Biochemist: How does the starting nanobody sit on its target, a DUF3127 domain-containing protein from Bacteroides gallinaceum?

Target: MSFEIGGKIIAVLDKRNGISASTNTPWSVQQYVIETHEQYPKKLCFDVFGEDKINQFNIQIGEELTVYFDINAREYQGRWYNSFRAWKVERTTSQPSIPAQPVIDDEKDELDILFGSSEEEPPF

Starting nanobody: EVQLVESGGGVVQPGGSLRLSCVASRITAPPKYMAWYRQTPGNQRDWLATINDFGDALYADSVKGRFTVSRDNAKNTVYLQMNSLRPEDTALYYCRDLTGDYWGQGTLVTVSS

Predicted complex (target, then binder):
Amino acid sequence: MSFEIGGKIIAVLDKRNGISASTNTPWSVQQYVIETHEQYPKKLCFDVFGEDKINQFNIQIGEELTVYFDINAREYQGRWYNSFRAWKVERTTSQPSIPAQPVIDDEKDELDILFGSSEEEPPF
Amino acid sequence: EVQLVESGGGVVQPGGSLRLSCVASRITAPPKYMAWYRQTPGNQRDWLATINDFGDALYADSVKGRFTVSRDNAKNTVYLQMNSLRPEDTALYYCRDLTGDYWGQGTLVTVSS
Repeated sequence: MSFEIGGKIIAVLDKRNGISASTNTPWSVQQYVIETHEQYPKKLCFDVFGEDKINQFNIQIGEELTVYFDINAREYQGRWYNSFRAWKVERTTSQPSIPAQPVIDDEKDELDILFGSSEEEPPF
Repeated sequence: EVQLVESGGGVVQPGGSLRLSCVASRITAPPKYMAWYRQTPGNQRDWLATINDFGDALYADSVKGRFTVSRDNAKNTVYLQMNSLRPEDTALYYCRDLTGDYWGQGTLVTVSS
């Protein structure tokens, strides 16, 4: 079963680390809050566990993401405590199968495509 | 106040195995992140492993492949399975609740022929 939530990252909480001076050992967890774009927005606070995943996901405040997560609950003295752990993030910033904008064809020599070649200005 | 009690330490020959336990009691919420450390005389405590409440674990390179951390959330207990023990694994082993920053009193492991 897969759980996912899409929205905007509205908080990046303090990262928690453990380090031993003799081993310099990296364990890390970081929490984030995502807010949905629904009429009545929902918020989810979720964890990323491990320095590798924290760095790989590289989640920044203000980003628009889809977060894929697992859920768990633990009971103690009649109360239940939820946990949410991200295992994947997706961004919609990659271009969908856009053919490379051909900078060009035979007209490259004429004006040069202002946007594509060495000593050229950036394209609009 | 949170109380962590380690057990399962003892004397074992090189190449042997031991399983340590850490029971959390007097908690206000079930611990989310638990860790194992060890300490030799005159040195700081060394981190060994951390486990979250999903059972995901991180390990120090020195014990990766030999030690396995696991947990039983229903019993608020964390385990450290130690295999292929070596004389340099002789230490006082501690569990730690990373959420509230509590430590146990430790259980001694001696690896000696």

Structural biologist: All structures and outcomes here are computed predictions, untested by experiment. Numbering runs sequentially along each chain. CDR1 lies against target Arg74, Tyr76 and Tyr81, CDR2 covers Phe49 and the strands around Asn72 and Arg85, and CDR3 meets Arg16 and Trp27. The framework touches the target's loop around Ser22.

Biochemist: What comes of the first step, methionine in place of binder Thr50 and phenylalanine in place of Leu98?

Structural biologist: Both originals touch target Trp27; the threonine also meets Phe49, and the leucine's backbone hydrogen-bonds to Arg16. The pair is predicted to be beneficial and becomes the running best. Those contacts persist, and phenylalanine adds packing against Arg16. Methionine may suit the aromatic surface better, though neither replacement is isolated.

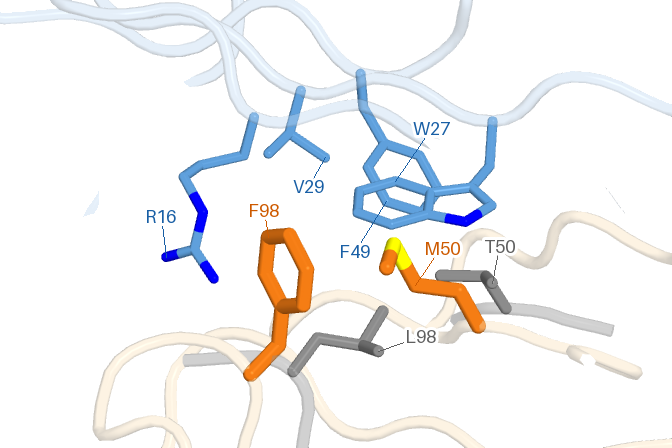
Binder Met50 and Phe98 by target Arg16, Trp27 and Phe49, with old side chains gray, new ones orange and target residues blue. Here and below, any dashes link polar atoms that lie close in one sampled model; the text follows the consensus of the predictions, so the two can differ.

Biochemist: And methionine in place of both Pro30 and Asp56 on the binder?

Structural biologist: Proline rests against target Arg74, Tyr76 and Tyr81, while aspartate salt-bridges Arg85. The predicted effect is strongly negative, and no reliable pose emerges. Losing loop rigidity or the charge pair could be responsible.

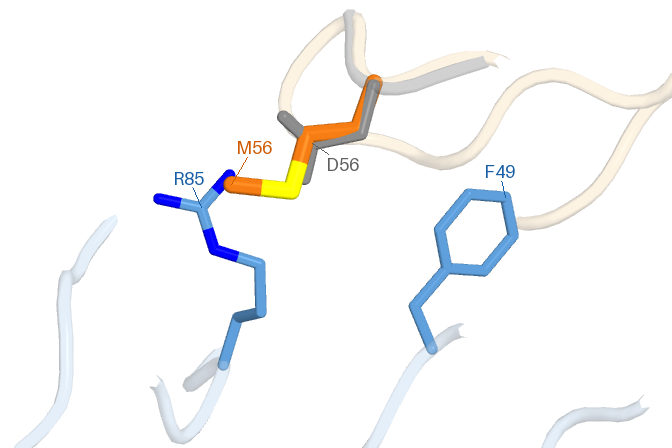
Methionine in place of Asp56, overlaid on the earlier pose by target Phe49 and Arg85.

Biochemist: What about glutamate in place of binder Asp56 and aspartate in place of Thr99?

Structural biologist: Asp56 contacts target Phe49 and Arg85; the threonine only grazes Arg16. This design is predicted to bind better, so both replacements carry forward. Glutamate keeps the packing and salt bridge, and Asp99 remains peripheral. The contacts don't explain the gain, though longer reach or added negative charge near arginines might.

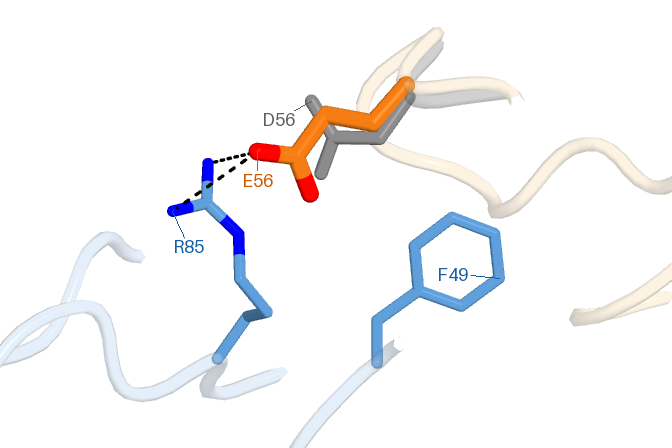
Glutamate in place of Asp56, beside target Phe49 and Arg85.

Biochemist: Next, isoleucine in place of binder Tyr33 and tryptophan in place of Phe54?

Structural biologist: Tyrosine lies on target Val29 and Phe49; phenylalanine spans Asp70 to Asn72 and Ser83 to Arg85. The variant underperforms badly in silico. Tryptophan holds that patch and hydrogen-bonds to Ser83, but isoleucine trades Phe49 for Trp27, and binder Asp53 nears target Asp47. Lost aromatic packing and charge repulsion may both count.

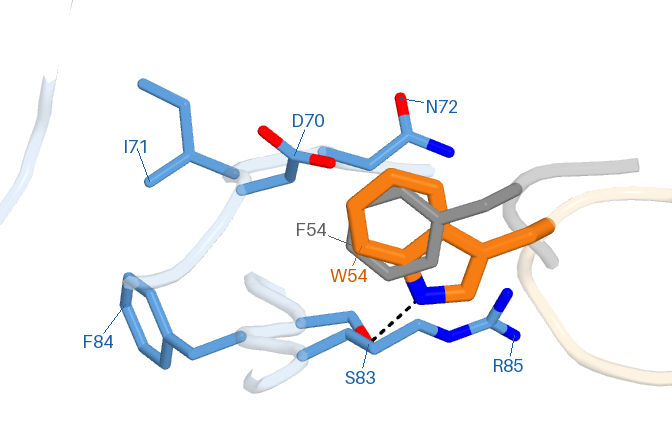
Tryptophan in place of Phe54, against target Ile71, Ser83 and Phe84.

Biochemist: And asparagine in place of binder Phe54, with tyrosine in place of Phe98?

Structural biologist: The first ring covers that same patch, the second target Arg16 and Trp27. This is predicted to diminish binding sharply, leaving the placement uncertain. Small, polar asparagine probably cannot reproduce the ring's broad packing.

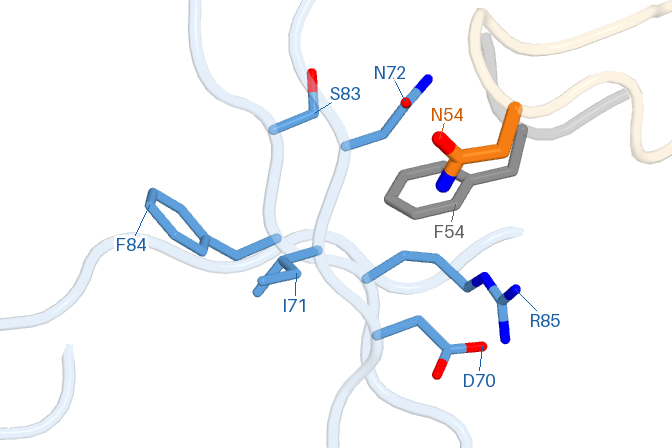
Asparagine in place of Phe54, overlaid on the earlier pose by target Ile71 and Phe84.

Biochemist: How about leucine in place of binder Ile27 and asparagine in place of Tyr33?

Structural biologist: Isoleucine leans on target Tyr76, tyrosine on Val29 and Phe49. The step is predicted to be highly deleterious. The pose shifts, with leucine scarcely reaching Tyr76 and asparagine meeting Trp27 instead. Like charges also approach across the interface, perhaps compounding the lost packing.

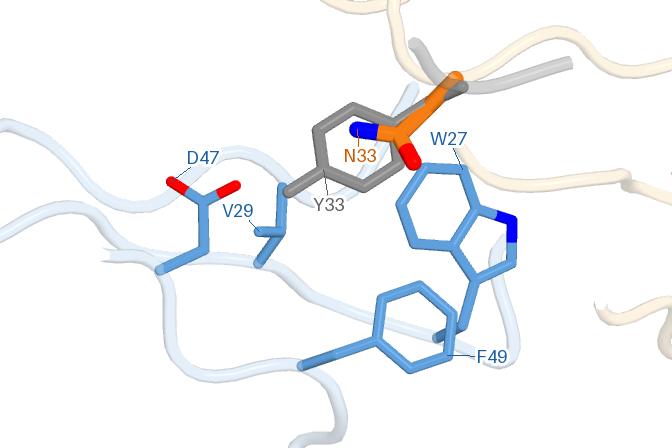
Asparagine in place of Tyr33, near target Trp27, Val29 and Phe49.

Biochemist: What follows from histidine in place of binder Asn52 and methionine in place of Leu58?

Structural biologist: Both originals touch target Phe49, and leucine also meets Gly50. The design is predicted to bind far worse and has no dependable pose. Space around Phe49 may be too tight for these shapes.

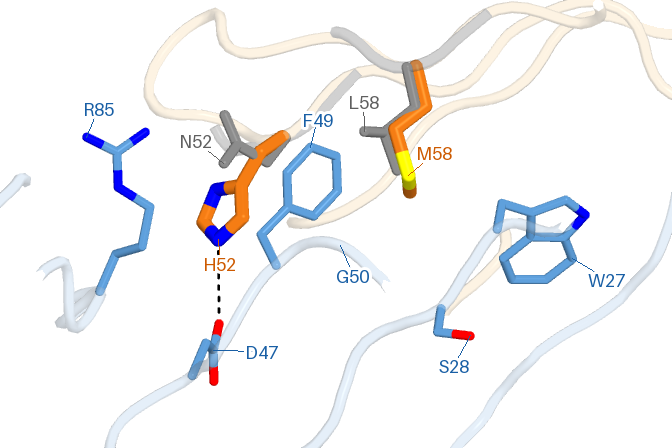
Binder His52 and Met58 near target Trp27, Phe49 and Gly50.

Biochemist: And serine in place of binder Asp53, with arginine in place of Glu56?

Structural biologist: These acids pair with target Arg74 and Arg85, respectively. The predicted effect is strongly negative. No convincing complex forms, plausibly because both salt bridges go and a positive charge faces Arg85.

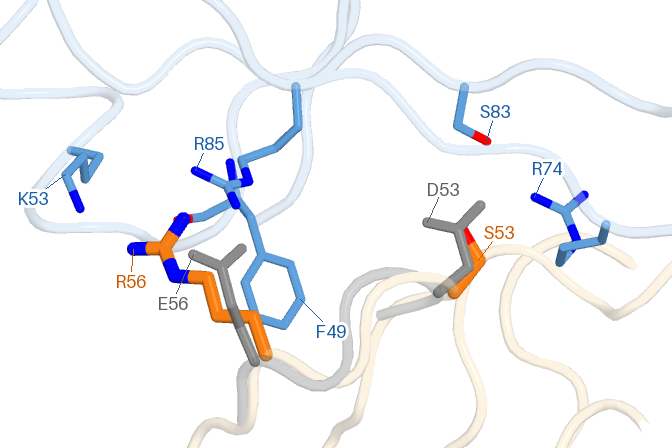
Binder Ser53 and Arg56, overlaid on the earlier pose by target Arg74 and Arg85.

Biochemist: What of tyrosine in place of binder Asp53 and glutamate in place of Leu58?

Structural biologist: Aspartate bonds with target Asn72, Arg74 and Ser83; leucine covers Phe49 and Gly50. The pair underperforms severely in silico, with no trustworthy placement. Tyrosine forfeits a salt bridge, and glutamate probably suits the nonpolar patch poorly.

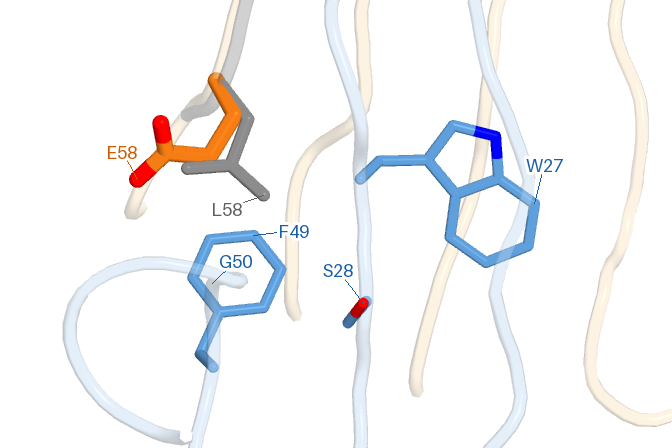
Glutamate in place of Leu58, overlaid on the earlier pose by target Phe49 and Gly50.

Biochemist: Then threonine in place of binder Met50 and aspartate in place of Asn52?

Structural biologist: Both current residues contact target Phe49, and methionine also Trp27. This is predicted to bind worse. Threonine hydrogen-bonds to Trp27 and aspartate salt-bridges Arg85, but binder Asp46 loses its hydrogen bonds to target Ser20, Ala21 and Ser22. The new polar contacts apparently don't compensate.

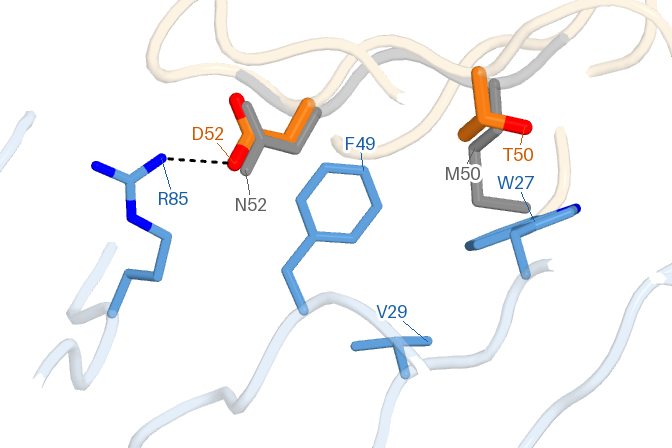
Binder Thr50 and Asp52 near target Trp27, Phe49 and Arg85.

Biochemist: What about leucine in place of binder Lys32 and glutamine in place of Tyr33?

Structural biologist: Lysine salt-bridges target Asp47, while tyrosine covers Val29 and Phe49. The step is predicted to be very deleterious, and the pose is unresolved. Removing a charge pair and a ring together probably costs too much.

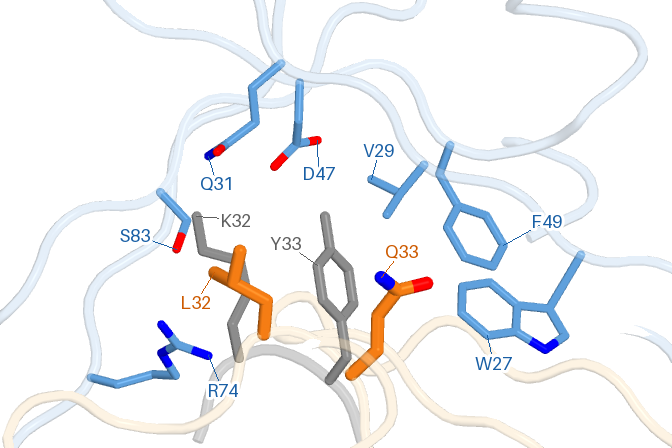
Binder Leu32 and Gln33 near target Val29, Asp47 and Phe49.

Biochemist: And proline in place of binder Ile27, with glycine in place of Pro30?

Structural biologist: Both originals rest on target Tyr76, the proline also on Arg74 and Tyr81. Predicted binding diminishes greatly, without a credible pose. Proline lacks a backbone NH and glycine adds flexibility, so CDR1 may lose its shape.

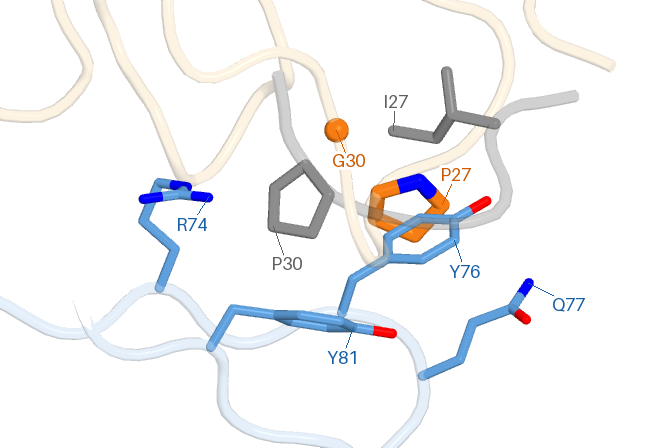
Binder Pro27 and Gly30, overlaid on the earlier pose by target Arg74, Tyr76 and Tyr81.

Biochemist: How do valine in place of binder Ile27 and lysine in place of Asp99 fare?

Structural biologist: Isoleucine contacts target Tyr76; aspartate just brushes Arg16. The variant is predicted to bind much worse and cannot be placed reliably. Valine may offer too little surface, or lysine may repel Arg16.

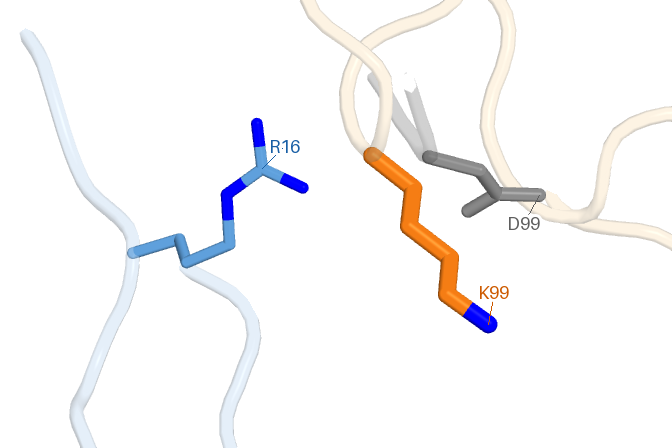
Lysine in place of Asp99, overlaid on the earlier pose by target Arg16.

Biochemist: Next, tryptophan in place of binder Thr28 and isoleucine in place of Phe54?

Structural biologist: Threonine's backbone hydrogen-bonds to target Tyr81; phenylalanine covers the patch around Ile71 and Phe84. The predicted effect is heavily negative, with the docking uncertain. Branched isoleucine may substitute poorly for a flat ring, or tryptophan may crowd CDR1.

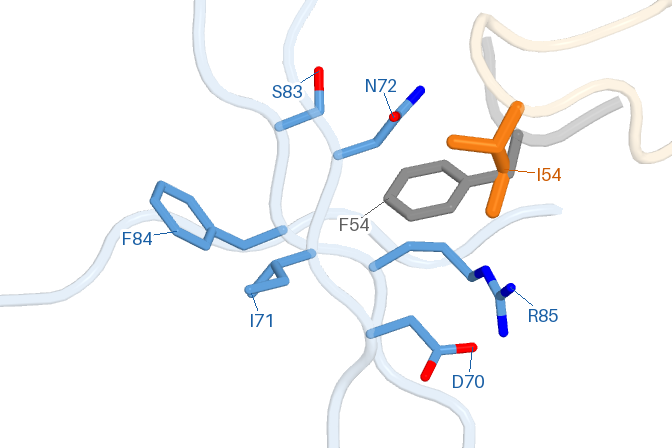
Isoleucine in place of Phe54, overlaid on the earlier pose by target Ile71 and Phe84.

Biochemist: And leucine in place of binder Ile51, with proline in place of Ala57?

Structural biologist: Both originals merely skim target Phe49. The design greatly underperforms in silico. Neither newcomer makes a stable contact, and hydrogen bonds to target Tyr76, Ala21 and Ser22 vanish while others appear. The cause may be indirect, through CDR2's shape.

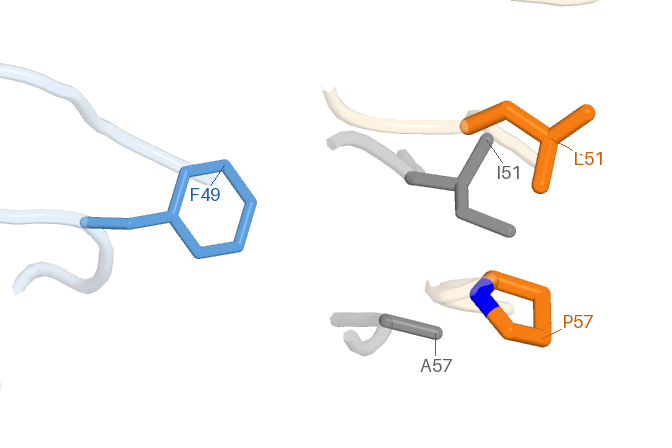
Binder Leu51 and Pro57 with target Phe49.

Biochemist: What about tryptophan in place of binder Pro31 and histidine in place of Phe54?

Structural biologist: Proline hardly reaches target Arg74, whereas phenylalanine packs broadly around Ile71 and Phe84. This is predicted to be strongly deleterious, yielding no clear pose. Histidine may be too polar, or the loop may need proline's stiffness.

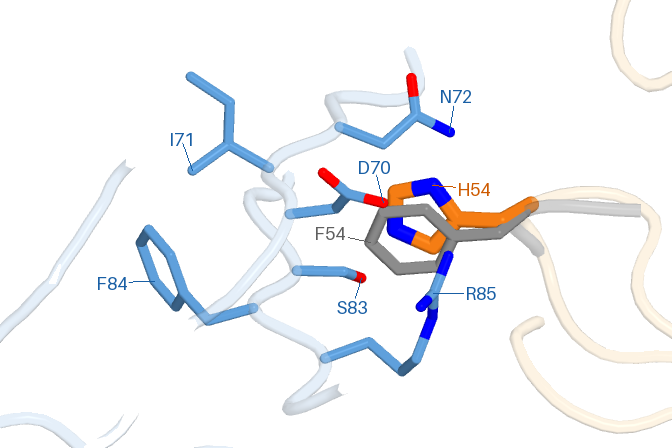
Histidine in place of Phe54, overlaid on the earlier pose by target Ile71 and Phe84.

Biochemist: And arginine in place of binder Ala29, with leucine in place of Phe98?

Structural biologist: Alanine touches target Tyr81, phenylalanine Arg16 and Trp27. The pair is predicted to boost binding and becomes the running best. Both positions keep their partners, and binder Gln44 now meets target Ala21. Arginine may lie favorably along Tyr81's ring, though its share is unknown. Position 98 apparently needs no ring.

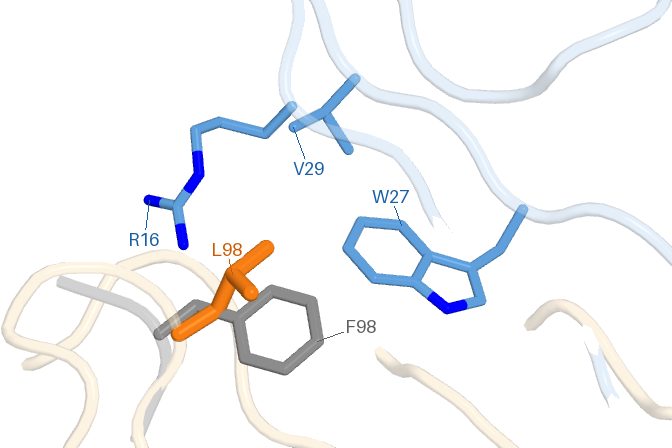
Leucine in place of Phe98, beside target Arg16, Trp27 and Val29.

Biochemist: What of serine in place of binder Ile27 and phenylalanine in place of Arg96?

Structural biologist: Isoleucine contacts target Tyr76; arginine sits near the similarly charged Arg16. The variant is predicted to bind worse. Serine retains Tyr76, phenylalanine finds no lasting partner, and binder Asp101 salt-bridges target Arg16, while the Ala21 packing disappears. The contacts don't clearly explain this; serine's smaller surface might.

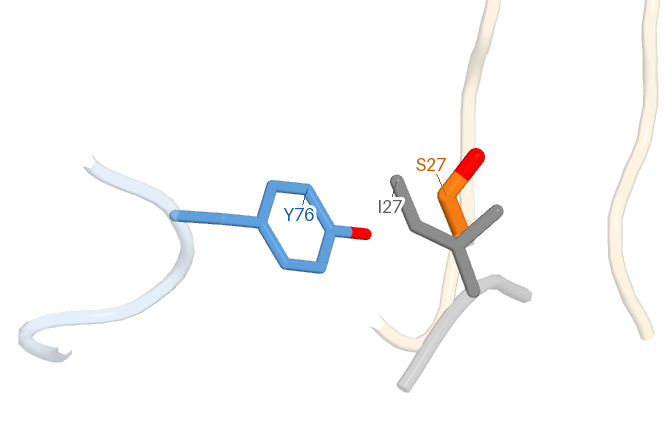
Serine in place of Ile27, beside target Tyr76.

Biochemist: Which design is best overall?

Structural biologist: The one carrying Arg29, Met50, Glu56 and Asp99, with Leu98 restored. It far outperforms the start in silico, with a confidently predicted interface.

Final nanobody: EVQLVESGGGVVQPGGSLRLSCVASRITRPPKYMAWYRQTPGNQRDWLAMINDFGEALYADSVKGRFTVSRDNAKNTVYLQMNSLRPEDTALYYCRDLDGDYWGQGTLVTVSS

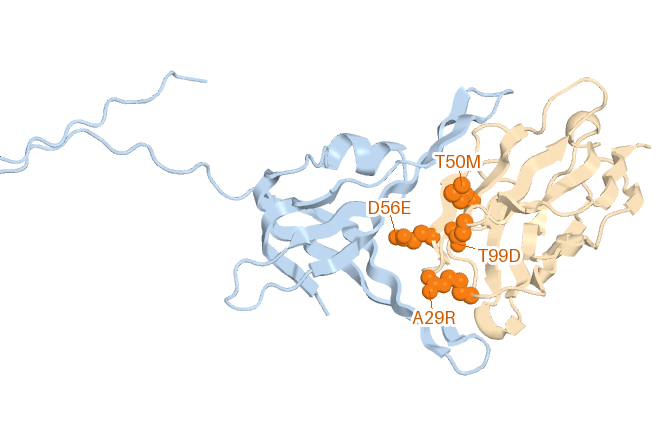
The whole final complex, target pale blue and binder pale orange, with side chains differing from the start as orange spheres.

Biochemist: So what does this target want from a binder?

Structural biologist: The predictions favor a hydrophobic center ringed by complementary charges. Binder Tyr33, Trp47, Met50, Leu58 and Leu98 cover the surface around target Trp27 and Phe49, while binder Phe54 lays its ring across the patch around target Phe84. Acids at binder positions 53 and 56 meet target Arg74 and Arg85, and binder Lys32 meets target Asp47. In CDR1, Ile27, Arg29 and rigid Pro30 fit against the target's tyrosines, while framework Asp46 hydrogen-bonds around target Ser22.

Because replacements come in pairs, individual blame is uncertain. Still, the predictions argue against exchanging binder Tyr33, Phe54 or Ile27, removing those salt bridges, and adding or removing loop prolines. Extra hydrogen bonds appear to be poor compensation for disturbing that fit.